# Designing a minibinder against translation initiation factor IF-3

The binder covered a patch of Rhodobacterales translation initiation factor IF-3 where a helix, carrying charged side chains around a leucine, lay beside strands and a loop containing phenylalanine and proline. The binder's first and third helices faced this surface.

Target sequence: MARAGCNNQRTHTIARRPHNAPPQRETGPRINDRIRGTEIRLIGADGENVGVVTPARAMQMAEEAGLDLVEISPTAVPPVCKIMDFGKFKYETQKREAEARKKQKIIEIKEIKFRPGTDTHDYDVKMRSVVKFLEEGDKVKVTLRFRGREMAHQDLGLELLKRVEADVAELGKIESFPRLEGRQMVMMIGPK

Starting binder: SEEERERRVRESINTYSKYAKQMLKFGKITQKQLNEFLREISGAKSAKEAARIYLRFFKKVNQ

Backbone model:
Amino acid sequence: MARAGCNNQRTHTIARRPHNAPPQRETGPRINDRIRGTEIRLIGADGENVGVVTPARAMQMAEEAGLDLVEISPTAVPPVCKIMDFGKFKYETQKREAEARKKQKIIEIKEIKFRPGTDTHDYDVKMRSVVKFLEEGDKVKVTLRFRGREMAHQDLGLELLKRVEADVAELGKIESFPRLEGRQMVMMIGPK
Amino acid sequence: SEEERERRVRESINTYSKYAKQMLKFGKITQKQLNEFLREISGAKSAKEAARIYLRFFKKVNQ
């Protein structure tokens, strides 16, 4: 179920950023006229090894192709440069890095709902889910919603959440102590 | 039994005291408010009373 592009297709033109802002220090590779030196090893757009040329000759070839000259290995002797679409490369690199960060830092918050009158069986079933999620590295939002006459017994709800904390004390830690939010009591548990 | 009831009361007092101490840590209450709460909850005679003392305190400081 891929939704990555749908929101972008529905948005209006992104607001323009000020182009007259002073340039900041560049952290990416040297490109085009920033490439210095007397000689470079040039790789063509198709991956062809063109050989050792001057930066000026390499720039001419990049311009003729309508592309950029990018220094891909500044530590090589001579430095290695490649003709490519730098904007596309930068976009694809940023996309790959963002996806890698998501994969590495996917911490989900799972919600488990209780009622003030939760019986032993239902409690045990829900607690198995709480334990499972904590073992998987997820955070658990424990929610207890009061209905009608149950609002008079908020102390029972607090006692239930206290029991949940105690039962997972070896696996989790309280990240948010039990608190009232309207008609519900909420506690957040993170993995240890 | 009387012994088990006393254990549950102590456990409740300890737990709700921990919650109030976290409120202090996060800047939700002052040390004076915490000390006053700890004095009050130490007199609780049942787990239910301890819970009610905590809820009253929570509602007071979040008004």

All structures and outcomes were computed, not measured by experiment. Each variant was made from the working design, the best one up to that point. Residues numbered above 63 belong to the target, and the rest to the binder unless stated otherwise.

1. Predicted affinity after E6R stood about level with that of the starting design. Neither glutamate nor arginine at this helix 1 position made steady contact with the target, which may explain why reversing the charge mattered little. The edit was not kept.

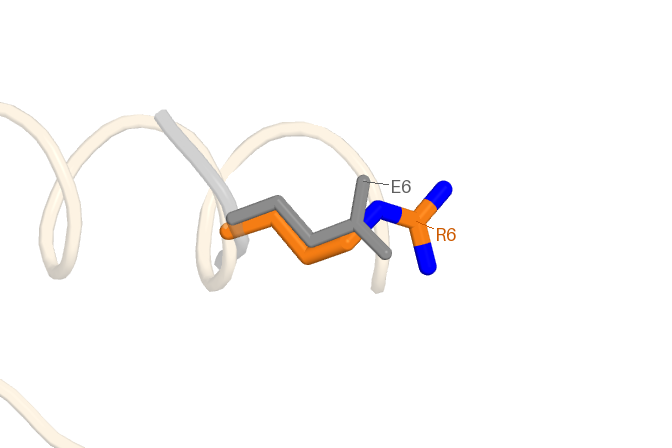
E6R is shown with the old side chain gray and the new one orange; target residues, blue in other close-ups, are too distant to appear. Here and below, any dashes link polar atoms that lie close in one sampled model; the text goes by what most predictions agree on, which may be fewer bonds.

2. With L55Y, the binder was predicted to underperform the working design by a wide margin. Leu55, on helix 3, had rested against Gln154, Asp155 and Leu158, whereas the tyrosine variant could not be placed reliably on the target. A larger, hydroxyl-bearing ring probably did not fit there, and leucine stayed.

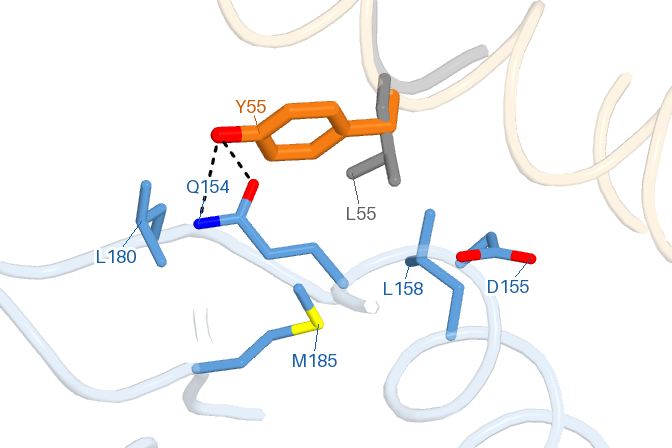
L55Y is shown with target Gln154, Asp155, Leu158, Leu180 and Met185.

3. For the Q22H variant, the modelled interface bound better. Both the old and new side chains on helix 1 lay against Phe177, and histidine's flat ring may have suited that aromatic neighbour better than a flexible amide did. The edit was carried forward.

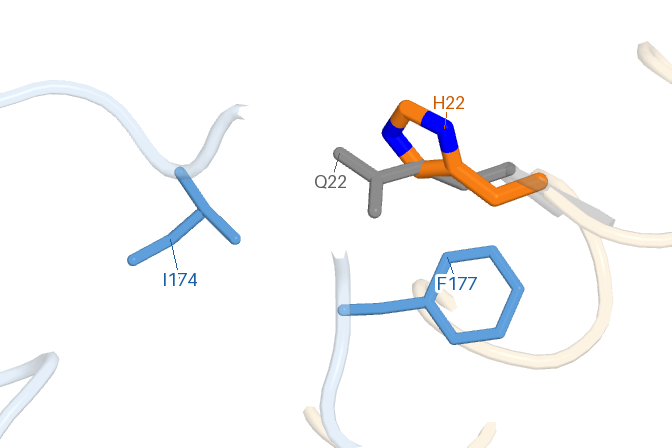
Q22H is shown with target Ile174 and Phe177.

4. As a result of K48E, predicted affinity increased. Lys48, on helix 3, had touched Asp155, while glutamate met Leu156 instead. Elsewhere, Ser12 gained a hydrogen bond to Glu159 and contact with Lys162, and Ala51 reached Leu158. Charge alone would have favored lysine near an aspartate, so the benefit may have come from these surrounding adjustments. The edit was kept.

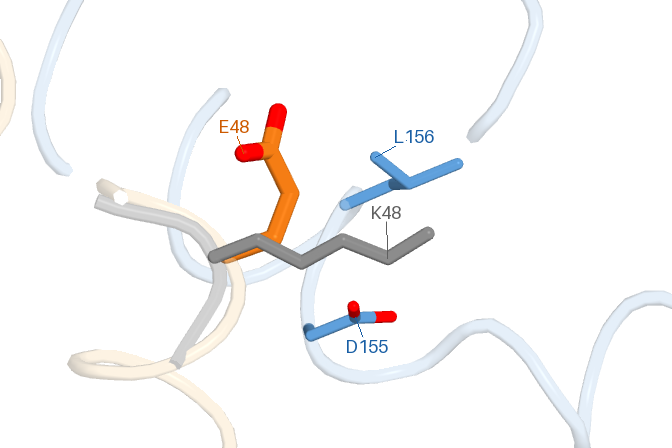
K48E is shown with target Asp155 and Leu156.

5. According to the model, S12M, Y19W and V61A together likely enhanced binding. On helix 1, Met12 traded serine's hydrogen bond for packing across Leu158, Glu159 and Lys162. Trp19 preserved tyrosine's hydrogen bond to Glu165 and its contacts with Phe177 and Pro178, and also lay against Lys162. Position 61, on helix 3, had no lasting target contact either way. The binder shifted, bringing Met23 and Phe26 against Phe177 and Arg8 into a salt bridge with Asp155. Burying more nonpolar surface plausibly helped, although this variant alone could not apportion credit. All three edits were retained.

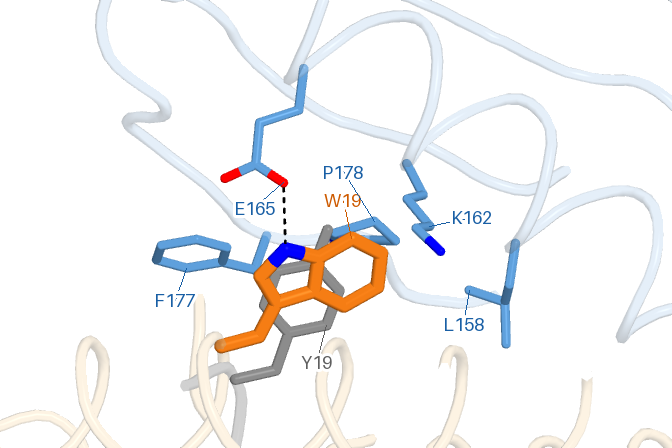
Y19W is shown with target Leu158, Lys162, Glu165, Phe177 and Pro178.

6. R8D, H22F and L55F yielded a binder expected to grip the target far less firmly than the working design. Asp8 lost arginine's salt bridges to Asp155 and Glu159, and the binder settled elsewhere, with Phe22 against target Pro29, Ile72 and Phe89, and Phe55 against target Asp46 and Gly47. Charge repulsion at position 8 or crowding at 55 could have disfavored the original site. None of the edits was kept.

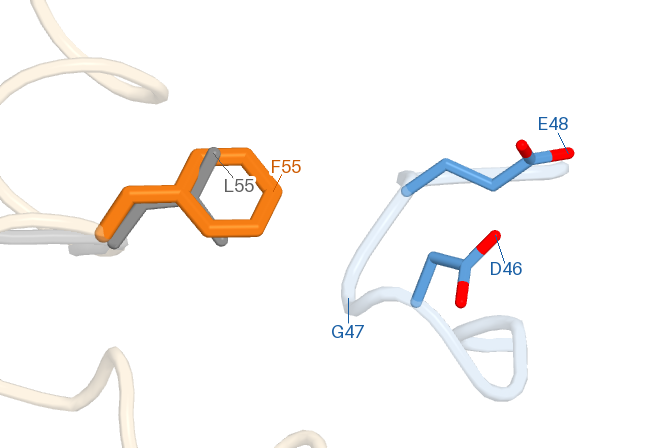
L55F is shown with target Asp46, Gly47 and Glu48, the old binder laid onto the new pose.

7. Computed affinity after W19L stood far below that of the working design. Trp19 had spanned the target's helix and loop, and with leucine no dependable binding arrangement emerged. Leucine lacks both the broad ring and the hydrogen-bond donor, which probably explained the loss. Tryptophan stayed.

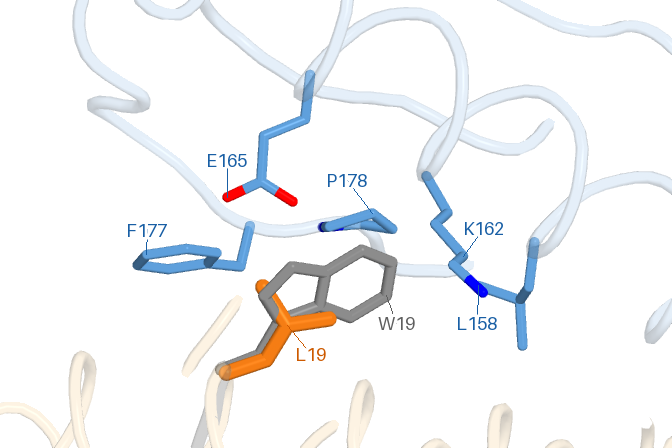
W19L, laid onto the earlier design's pose, is shown with target Leu158, Lys162, Glu165, Phe177 and Pro178.

8. With F26E, the binder was predicted to perform much like the working design. Phe26, on helix 1, had leaned on Phe177, while glutamate only grazed Ile174. A new hydrogen bond from Lys28 to the backbone of Glu175 may have offset the lost packing. The edit was not adopted.

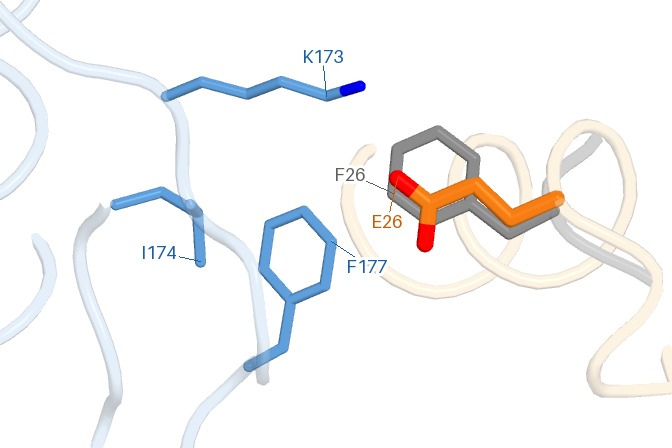
F26E is shown with target Lys173, Ile174 and Phe177.

9. For the variant combining R8I, Y16F and A47M, the modelled interface bound far worse. Ile8 gave up arginine's salt bridges, Phe16 still touched Leu158, and Met47, on helix 3, extended alanine's contact with Asp155 to include Glu159. The binder shifted, separating Met12 from Leu158 and Leu55 from Arg179. Lost charge pairing, a missing hydroxyl or added bulk could each have contributed, and all three edits were dropped.

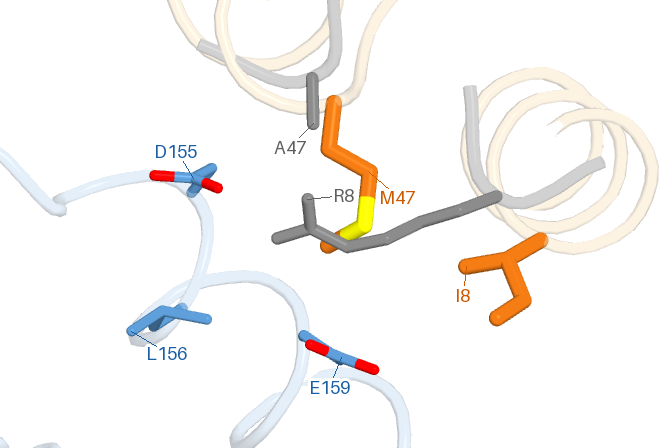
R8I and A47M are shown with target Asp155, Leu156 and Glu159.

10. As a result of Y54L, predicted affinity decreased sharply. Tyr54, on helix 3, had touched Leu158 and hydrogen-bonded to the backbone of Pro178. Leucine kept only the first contact, and Met12 moved off its three partners onto Asp155. Tyrosine's reach and hydroxyl seemed to help hold the binder in register, and it remained in the working design.

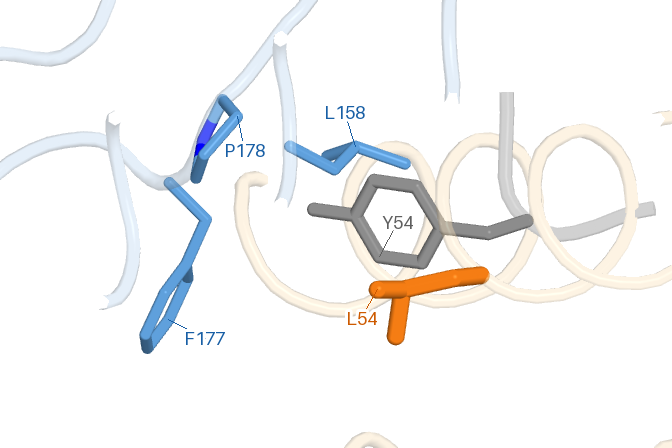
Y54L is shown with target Leu158, Phe177 and Pro178.

11. According to the model, K18G, L55Y and N62H likely diminished binding greatly. Lys18, on helix 1, had formed a salt bridge with Glu165, and Asn62, on helix 3, a hydrogen bond to the backbone of Phe177. The variant had no trustworthy placement. Glycine can destabilize a helix, but L55Y alone had been similarly damaging, so the other two edits could not be judged. None was kept.

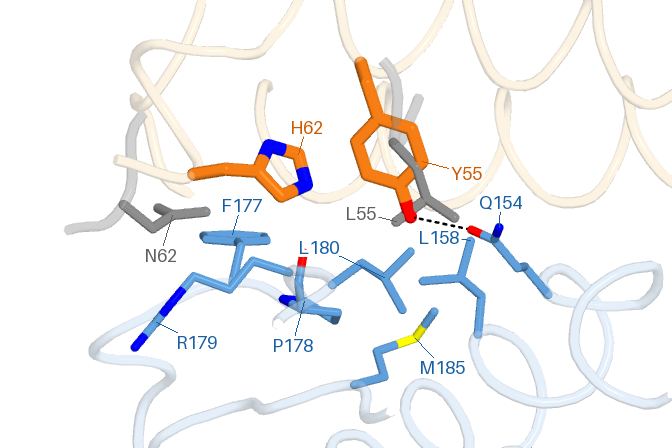
L55Y and N62H are shown with target residues including Gln154, Leu158, Phe177 and Arg179.

12. M12S with F26E yielded a binder expected to hold the target much less firmly. Ser12 replaced methionine's broad packing with a hydrogen bond to Lys162, and Glu26 only brushed Glu175 and Phe177. Trp19 also lost its hydrogen bond to Glu165. Since F26E alone had changed little, losing methionine was the likelier cause, although the edits may have compounded each other. Both were discarded.

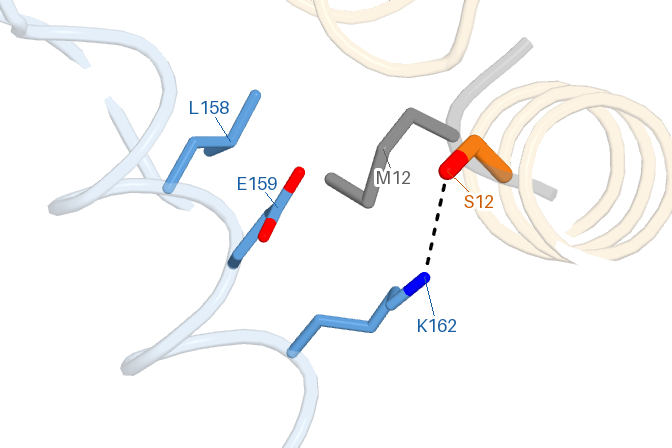
M12S is shown with target Leu158, Glu159 and Lys162.

13. Predicted affinity after A51Y, K59Q and Q63Y fell far below that of the working design. On helix 3, Ala51 had sat against Asp155 and Lys59 had scarcely reached Arg179, which the terminal Gln63 also touched. The variant's position on the target was uncertain. Tyrosine may have been too large for alanine's place, but no edit was tested separately, and none was retained.

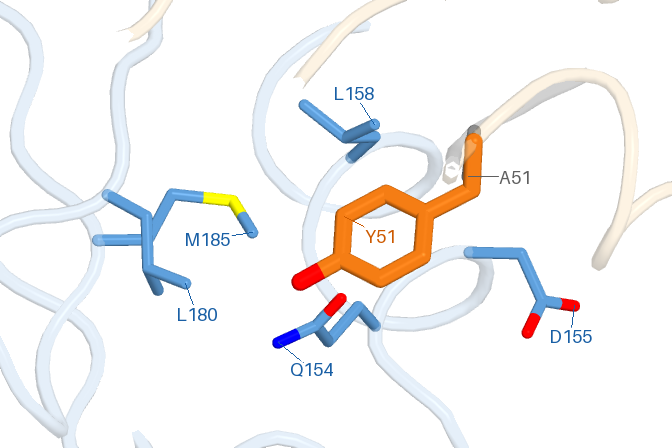
A51Y, laid onto the earlier design's pose, is shown with target Gln154, Asp155, Leu158, Leu180 and Met185.

14. With A47N, the modelled binder performed about as well as the working design. Asn47 kept alanine's contact with Asp155 and added a hydrogen bond to Glu159, while Arg8 lost both salt bridges and Met12 left Leu158. The gain and losses may have cancelled, suggesting that those salt bridges were replaceable. Alanine stayed.

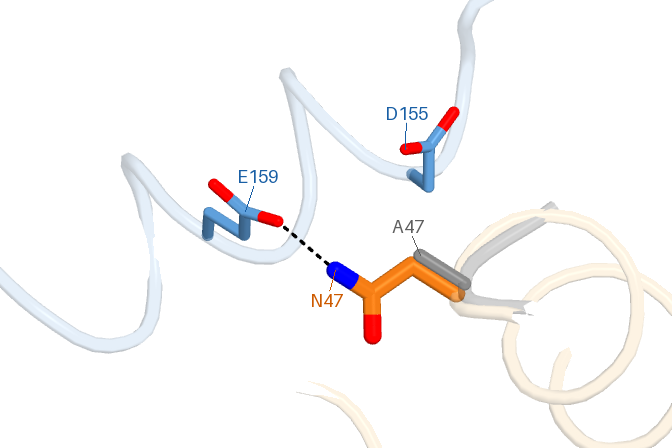
A47N is shown with target Asp155 and Glu159.

15. For the W19Y variant, the interface was predicted to bind far worse. Tyrosine still hydrogen-bonded to Glu165 and touched Phe177 and Pro178, but it lay against Ile174 in place of Lys162 and Glu165. This reversal isolated one edit from variant 5 and suggested that tryptophan's coverage of the target helix mattered beyond the hydrogen bond. Tryptophan was retained.

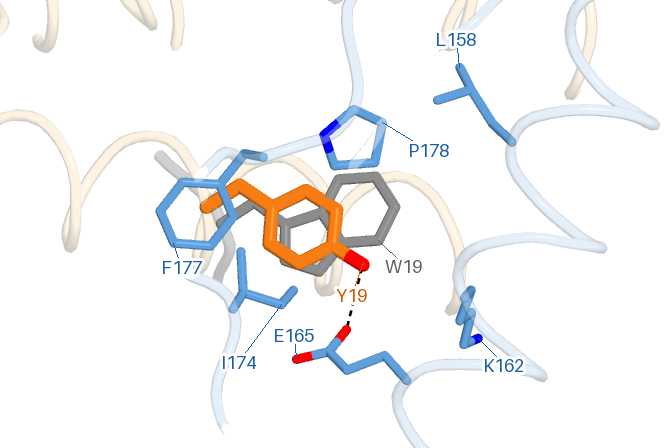
W19Y is shown with target Leu158, Lys162, Glu165, Ile174, Phe177 and Pro178.

16. As a result of F58A and N62S, computed affinity increased. On helix 3, Phe58 had only skimmed Arg179, and alanine made similarly faint contact with Pro178 and Arg179. Ser62 just reached Arg179, giving up asparagine's packing against Ser176 and Phe177 and its backbone hydrogen bond. The contacts did not explain the gain, though smaller side chains may have let the helix sit more comfortably. Both edits were kept.

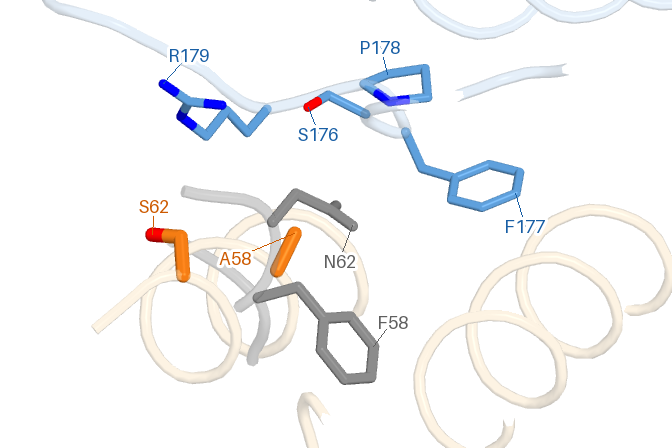
F58A and N62S are shown with target Ser176, Phe177, Pro178 and Arg179.

Variant 16 was the best design overall, predicted to bind far better than the start. It carried S12M, Y19W, Q22H, K48E, F58A, V61A and N62S.

Final binder: SEEERERRVREMINTYSKWAKHMLKFGKITQKQLNEFLREISGAKSAEEAARIYLRFAKKASQ

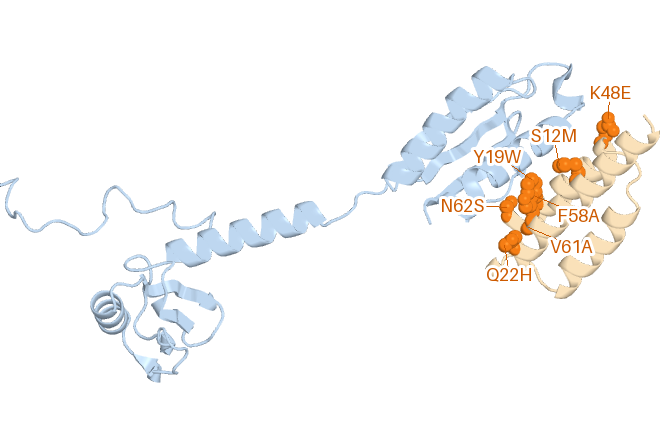
The final complex is shown with the target pale blue, the binder pale orange and side chains that differ from the start as orange spheres.

The predictions favored a binder that covered both the target helix around Leu158 and the loop at Phe177 and Pro178. On helix 1, this meant tryptophan at 19 to span them and hydrogen-bond to Glu165, histidine at 22 against Phe177, and probably a long nonpolar methionine at 12. On helix 3, it meant tyrosine at 54 to reach the Pro178 backbone, leucine at 55 against Leu158, glutamate over lysine at 48, and small residues at 58 and 62, which were tested only as a pair. Positions 6, 26 and 47 tolerated the single edits tried. The predictions argued against smaller side chains at 19 or 54 and against tyrosine at 55. Less certainly, because the evidence came from combined edits, they also disfavored phenylalanine at 55, a bulky ring at 51, and aspartate or isoleucine at 8.